The surface this binder covers is a mostly helical face of a DUF2383 domain-containing protein from Henriciella mobilis, where nonpolar side chains lie among charged and polar ones. The binder is a 74-residue minibinder that meets it with its second and third helices.

Target sequence: MLEKSENSRVLDALRRWLDLEVEHAQLKQQAVHIRSTLDDQILSRLLEDRASDVAQTMIRLGRELTELQSVQPADVGAKIYVLQQIIPLCDDETVCTGICQIIRADIERLDIKIERFSDERQKAG

Starting binder: MEEEVVKEVIDFLGNFGGEFAKEFKELLKELFHALENSKDPEVREVIYEPLEAFAIAVIEFFRRRKRKKKRRRR

Here is the predicted structure of the unmutated complex.
Amino acid sequence: MLEKSENSRVLDALRRWLDLEVEHAQLKQQAVHIRSTLDDQILSRLLEDRASDVAQTMIRLGRELTELQSVQPADVGAKIYVLQQIIPLCDDETVCTGICQIIRADIERLDIKIERFSDERQKAG
Amino acid sequence: MEEEVVKEVIDFLGNFGGEFAKEFKELLKELFHALENSKDPEVREVIYEPLEAFAIAVIEFFRRRKRKKKRRRR
Repeated sequence: MLEKSENSRVLDALRRWLDLEVEHAQLKQQAVHIRSTLDDQILSRLLEDRASDVAQTMIRLGRELTELQSVQPADVGAKIYVLQQIIPLCDDETVCTGICQIIRADIERLDIKIERFSDERQKAG
Repeated sequence: MEEEVVKEVIDFLGNFGGEFAKEFKELLKELFHALENSKDPEVREVIYEPLEAFAIAVIEFFRRRKRKKKRRRR
């Protein structure tokens, strides 16, 4: 019935956000490779600076992603994933606290409470 | 993720009194409670799979904060 998650504004934003995550990882790996293999500290530093810029963009867009309305459980999962990945990038506790509050509100609003799920599903057969 | 591990994480977070730790603790409780009592495969797959990695990330965040405070005290 609902074996697949539908497309949503949150999942569309996640797909774009994931492209940034890949870019960030590649820049970090390239910077390590250039420093260790070619002993080029100047290019390695430029790559780290670019990775830092990408990380800042990831934080900003991750916040914007969490502000989109969740309409399905997969949207909540996407926000949890984004928070998980932002935590090591961000020293600002206010950002992470706000995202936690949004996720908690989504759980409540989408009725992920146990009482309704268990009773409604028994008769679906 | 086992119930005992979730309890240990929540106890660990209880050692931190800031708003951030409070919100994470409540979120983890709500997520685990939803997981424990849900039979919906979608809810279990979407929420449960990242829960362990999420808890690890939270623990490491507060361990970094603890090391910073220790250096400031000297």

All structures and binding effects here are computed, and none is measured. Each step makes substitutions in the template, the best design so far. Among the residues discussed, those numbered up to 65 are the binder's and those from 73 upward are the target's, unless marked otherwise.

## Step 1: E23A+L27Q+R65N

Binder E23 and R65 form salt bridges with target R104 and E93, respectively, while L27 rests on C100, I103 and R104. Predicted affinity is lower, and no reliable pose emerges. Lost charge pairs or a polar amide on a nonpolar patch could be responsible.

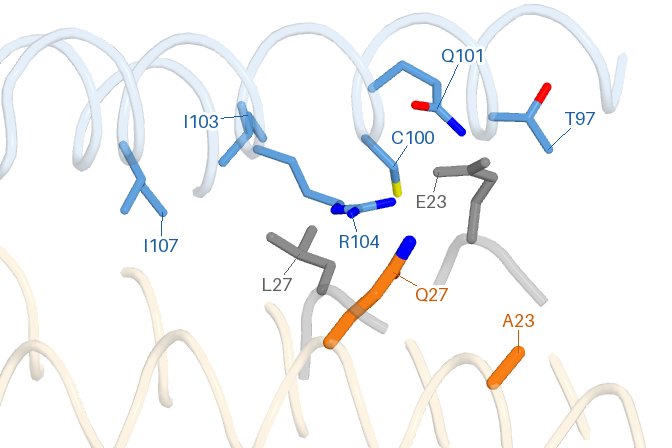
L27Q and E23A near target C100, I103 and R104, with old side chains gray, new ones orange and target residues blue. These views use one predicted model apiece and draw its polar contacts as dashes; the text goes by what most predictions agree on, which may be fewer bonds.

## Step 2: F24W+L27H+V43I+R64E

F24 and L27 share target C100, V43 touches P73, and R64 grazes P88. The variant comes out behind in the prediction, with its placement uncertain. Position 27 has again turned polar, though the larger ring at 24 may also fit poorly.

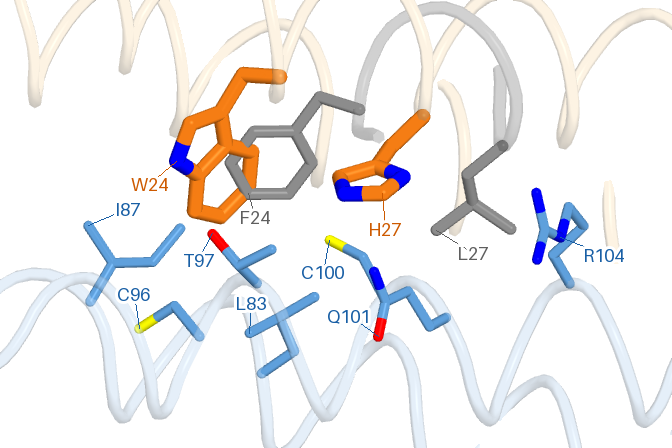
L27H and F24W near target C96, C100 and R104.

## Step 3: E26M+E30T+E42D+R65K

E26 and E30 lie against target R104, E30 through a salt bridge; E42 brushes P73 and A74, and R65 pairs with E93. Predicted affinity is essentially unchanged. M26 and T30 still touch R104, T30 reaches I107, and K65 keeps the E93 pairing. The salt bridge from position 30 appears replaceable.

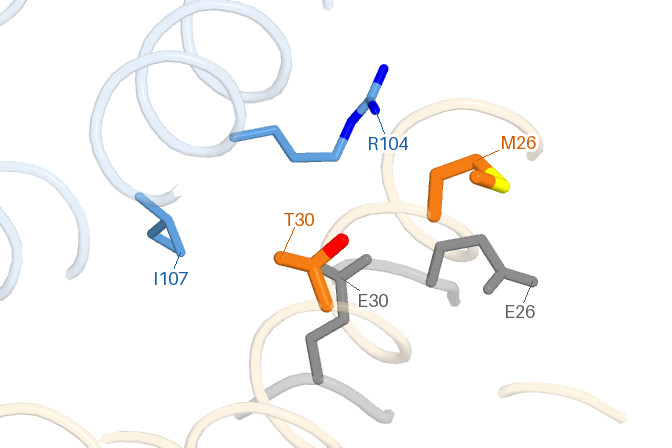
E30T and E26M beside target R104 and I107.

## Step 4: L27M+R64E

L27 sits on target C100, I103 and R104, and R64 only skims P88. The prediction is a tie. M27 keeps leucine's partners and adds L83, while E64 has no lasting contact. A flexible nonpolar chain seems an adequate stand-in for leucine.

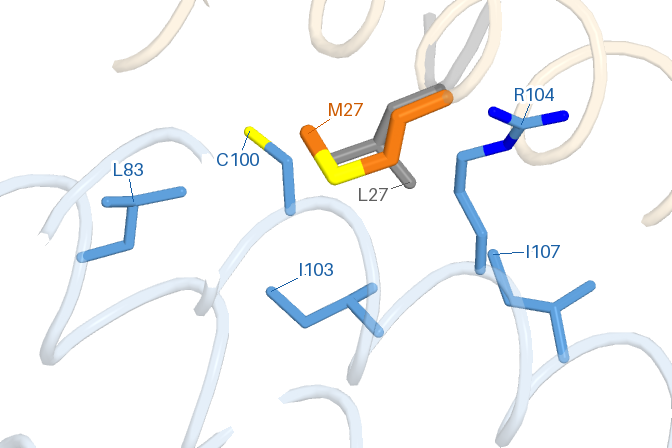
L27M among target L83, C100, I103 and R104.

## Step 5: F20Y+F61Y

Both phenylalanines touch target E93, with F20 also on C96 and F61 on I87. The pair is predicted to boost binding and enters the template. Y20 adds T97, and Y61 hydrogen-bonds to E93 while staying on I87. Tyrosine plausibly suits this border, offering a ring to the isoleucine and a hydroxyl to the carboxylate, though neither substitution is tested alone.

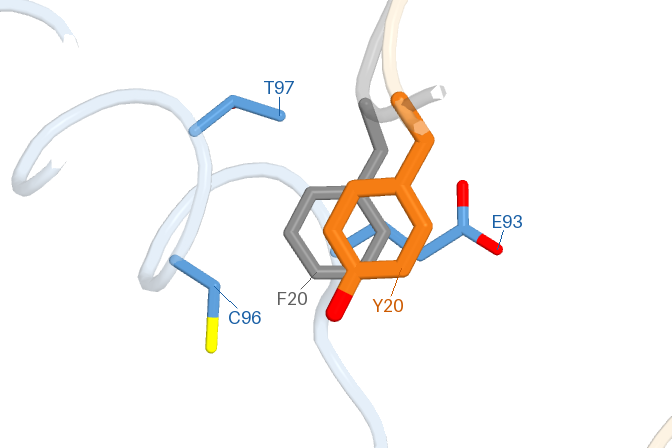
F20Y beside target E93, C96 and T97.

## Step 6: E23I+L31I+E36Q

E23 touches target T97, hydrogen-bonds to Q101 and pairs with R104. L31 covers I80 and I107, and E36 has no regular partner. These changes are expected to reduce affinity sharply, and the model finds no dependable pose. Isoleucine branches close to the backbone, so either new one might crowd the helix against the target.

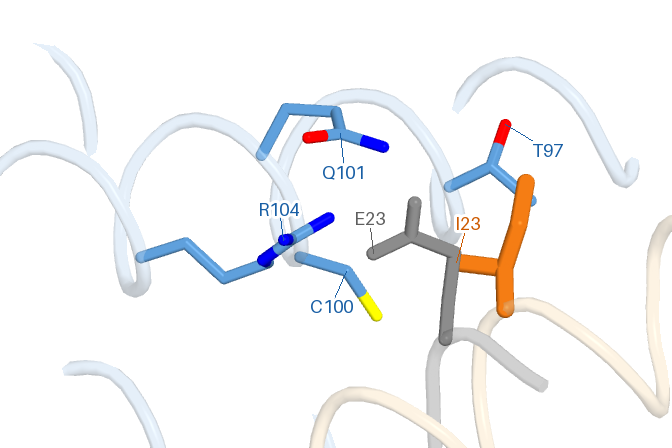
E23I near target T97, Q101 and R104.

## Step 7: E23A+E30D+V43T+V58A

E23 and E30 both pair with target R104, V43 lies on P73, and V58 barely reaches I87. Predicted affinity is higher, and all four substitutions carry forward. A23 nestles against T97 and C100, D30 keeps its salt bridge, T43 stays on P73, and A58 draws clear. Smaller side chains may let the helices settle better. E23A also appears in step 1, so suspicion there shifts toward L27Q and R65N.

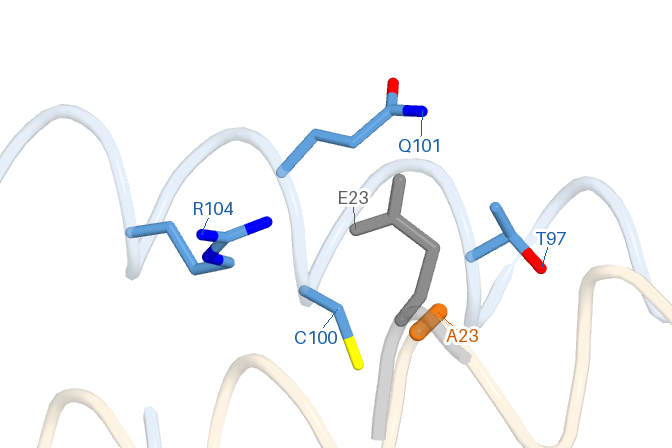
E23A near target T97, C100 and R104.

## Step 8: Y20F+A53G

Y20 contacts target E93 and C96, and A53 leans on Q84. This variant comes out far behind in the prediction. F20 gains I87 and C100, but G53 scarcely touches Q84, and binder F24 loses C96 and C100. Glycine removes a packing methyl group and tends to destabilize helices, making it a plausible culprit.

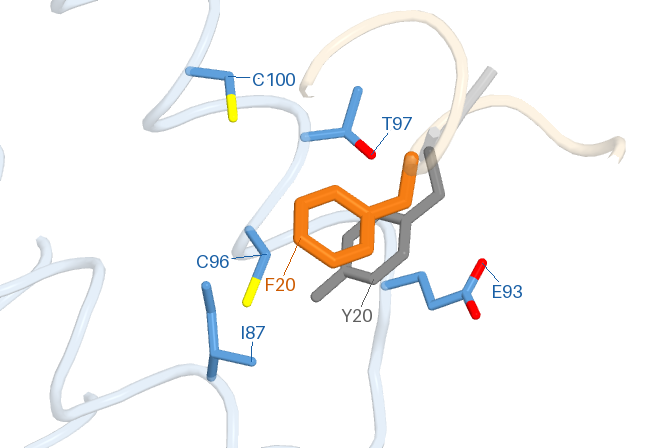
Y20F among target I87, E93, C96 and C100.

## Step 9: Y20F+D30E+F54A

Y20 again starts on target E93 and C96, D30 pairs with R104, and F54 spans I80, L83 and I87. The combination is expected to enhance affinity and becomes the template.

F20 adds I87, C100 and a backbone hydrogen bond with T97, and E30 keeps the salt bridge. A54 touches Q84, while binder F24 now reaches L83 and A57 meets I87. Removing the ring at 54 may let its neighbors close in. With Y20F common to steps 8 and 9, A53G looks more likely to explain the earlier loss.

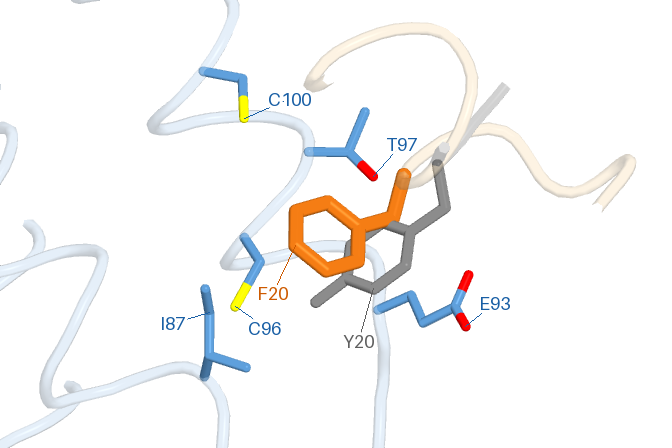
Y20F near target I87, C96, T97 and C100.

## Step 10: L27I+E30R+A34E+Y61F

L27 and E30 both meet target R104, A34 grazes I107, and Y61 hydrogen-bonds to E93. The set is predicted to diminish binding. R30 pairs with target D111, but E34 puts a like charge beside that aspartate. Binder positions 26, 27 and 30 all lose R104, and F61 lacks the hydrogen-bonding hydroxyl. One new salt bridge apparently cannot offset these costs.

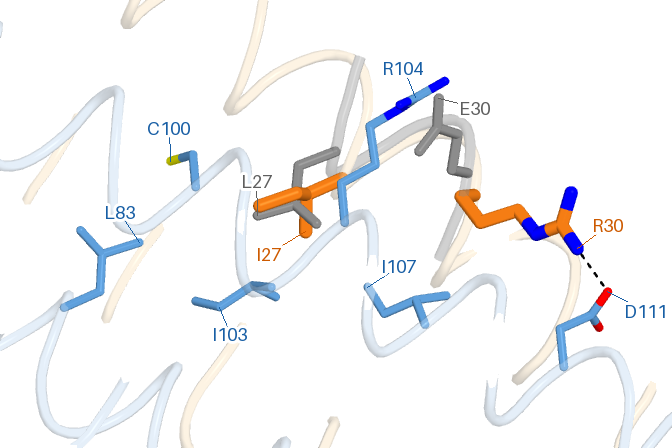
L27I and E30R near target I103, R104 and D111.

## Step 11: L31V+I47L

L31 lies across target I80 and I107, and I47 touches V76. Predicted affinity holds about level. V31 and L47 keep the same partners, suggesting some latitude in aliphatic shape here. Since branched valine is tolerated at 31, E23I becomes the stronger suspect in step 6.

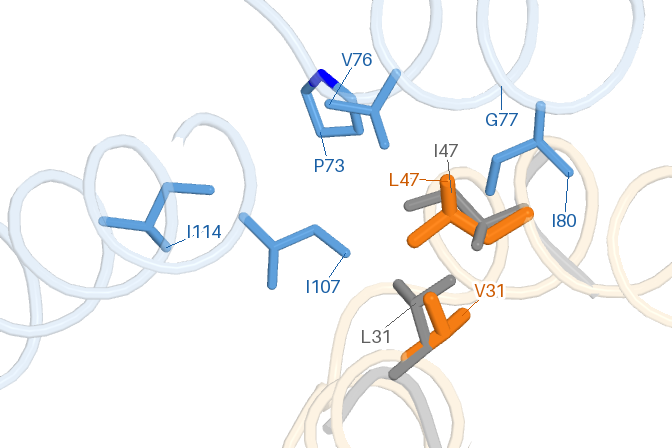
I47L and L31V near target V76, I80 and I107.

## Step 12: N37H+V46A+A54Q+A58E

N37 has no steady partner, V46 covers target P73 and A74, A54 touches Q84, and A58 is just within reach of I87. Predicted affinity is much lower, with no trustworthy pose. Alanine may leave a gap at 46, while longer polar chains at 54 and 58 may obstruct close packing.

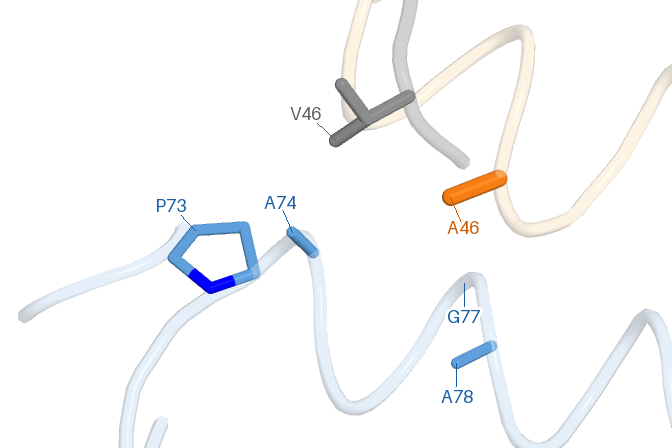
V46A, laid onto the template's pose, near target P73 and A74.

## Step 13: F24M+E30W+P50I+A58W

F24 contacts target L83 and C100, E30 pairs with R104, P50 lies against G77 and I80, and A58 skims I87. The variant falls far behind in the prediction and cannot be placed with confidence. Target G77 has no side chain, which lets a helix approach closely, so isoleucine at 50 may be too large. The new tryptophans or the lost phenylalanine could matter as much.

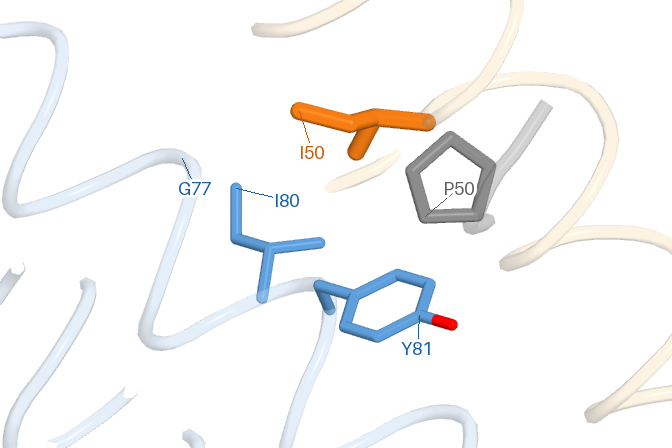
P50I near target G77, I80 and Y81.

## Step 14: L27F+E30Q+K39M+Y61W

L27 occupies the target's C100 and I103 patch, E30 pairs with R104, loop residue K39 is free, and Y61 hydrogen-bonds to E93. The changes are expected to reduce affinity. F27 nevertheless adds I80, L83 and I107, Q30 hydrogen-bonds to R104, M39 brushes I114, and W61 trades the E93 hydrogen bond for one to the C90 backbone. The contacts do not readily explain the loss, although binder A23 leaving C100 hints that bulk pushes the helix outward.

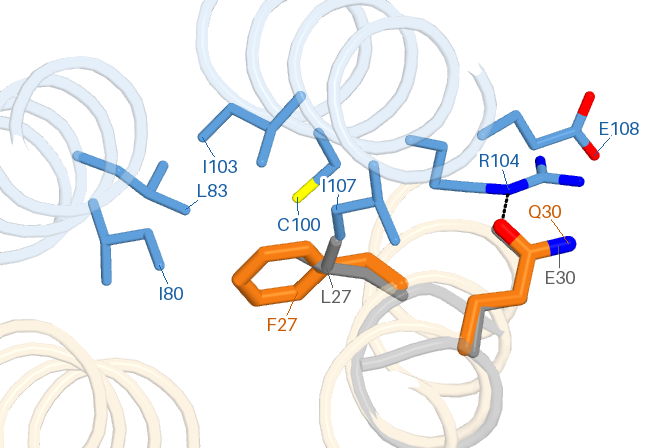
L27F and E30Q near target L83, I103 and R104.

## Step 15: E19P+E26A+E30D

E19 lightly touches target E93 and T97, while E26 and E30 flank R104. Predicted binding hardly moves. P19 stays peripheral, A26 still touches R104, and D30 keeps the salt bridge, though binder R65 loses its own with E93. Position 26 seems not to need a charge.

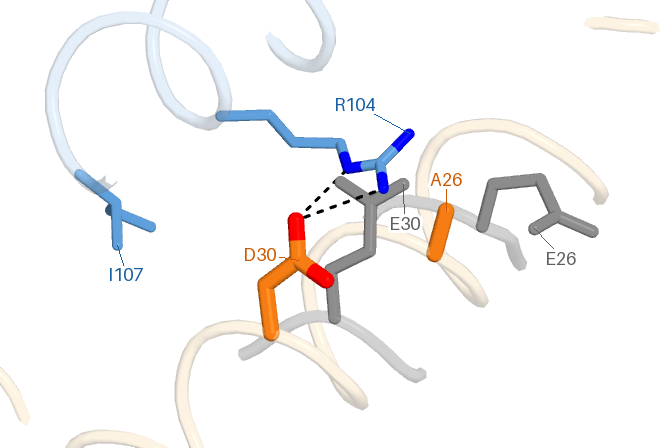
E30D and E26A beside target R104 and I107.

## Step 16: F24L+E26D+V46A

F24 spans target L83 and C100, E26 touches R104, and V46 covers P73 and A74. The trio is predicted to diminish binding greatly. D26 gains a salt bridge with R104, but L24 loses L83, A46 loses A74, and binder F20 and A23 leave C100. Thinner nonpolar packing probably outweighs the added charge pair.

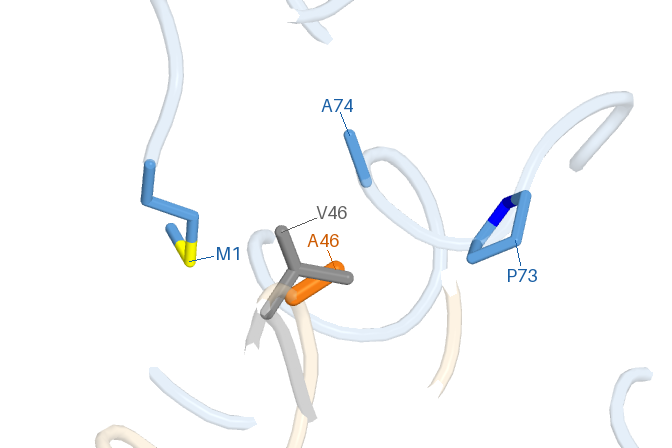
V46A near the target's M1, P73 and A74.

## Step 17: F20Y+F24L+E26Q+D40K

F20 and F24 meet at target C100, also reaching I87 and L83, respectively. E26 touches R104, and loop residue D40 has no stable partner. Predicted affinity is far lower. Y20 loses I87 and C100, L24 again misses L83, and binder T43 and I47 lose P73 and V76. Q26 stays on R104 and K40 remains free. Because Y20 is tolerated in earlier templates, F24L, shared with step 16, is the likelier cause.

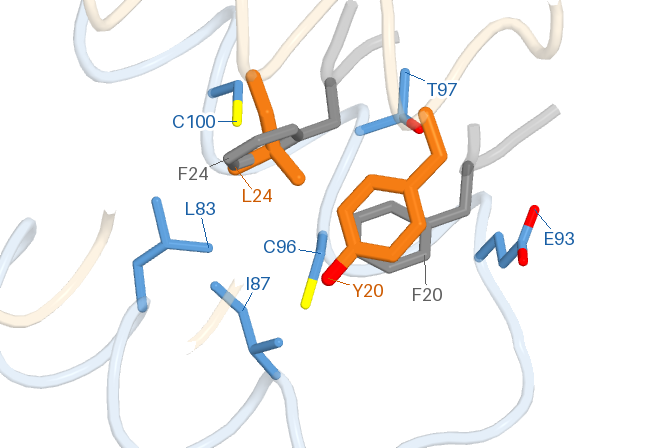
F20Y and F24L near target L83, C96 and C100.

## Step 18: E19M+L27R+A53I+A58M

E19 grazes target E93 and T97, L27 lies on C100, I103 and R104, A53 touches Q84, and A58 brushes I87. A large drop in affinity is predicted, and no convincing pose forms. R27 would bring positive charge onto a nonpolar patch beside R104, while I53 and M58 may crowd the third helix.

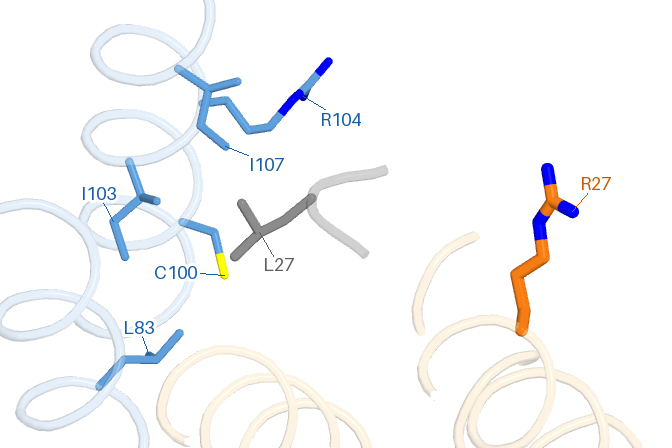
L27R, laid onto the template's pose, near target C100, I103 and R104.

## The best design

The step 9 design is best overall, with a confidently modelled interface and much higher predicted affinity than the start. Its net changes are E23A+V43T+F54A+V58A+F61Y.

Final binder: MEEEVVKEVIDFLGNFGGEFAKAFKELLKELFHALENSKDPETREVIYEPLEAAAIAAIEYFRRRKRKKKRRRR

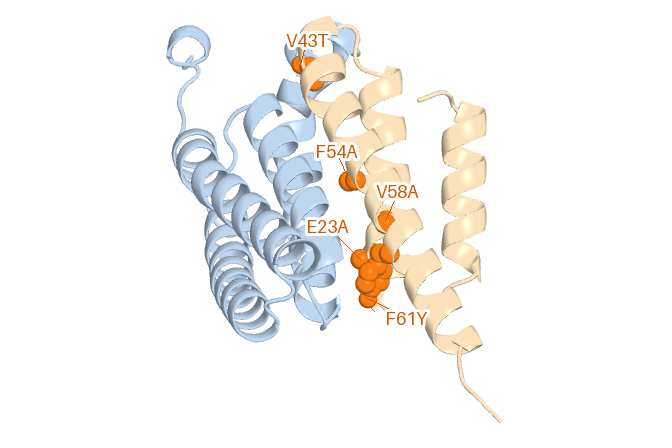
The final complex, with the target pale blue, the binder pale orange and side chains that differ from the start as orange spheres.

## What this target wants

Because substitutions come in groups, preferences at single positions are inferences. The predictions favor a nonpolar core over target L83, I87, C100 and I103, with phenylalanine at binder 24, an aromatic ring at 20, and leucine or methionine at 27. Aliphatic side chains at 31, 46 and 47 extend it over I80, I107, P73, A74 and V76. Around this core they favor compact residues: alanine at 23, 53, 54 and 58, proline at 50 and threonine at 43.

At the charged edges, the favored arrangement is Y61 and a basic residue at 65 facing target E93, with an acid at 30 facing R104, although positions 26 and 30 allow alternatives. The predictions argue against polar or charged residues at 27, replacing F24, shrinking V46, glycine at 53, and bulk at 23, 53 or 58.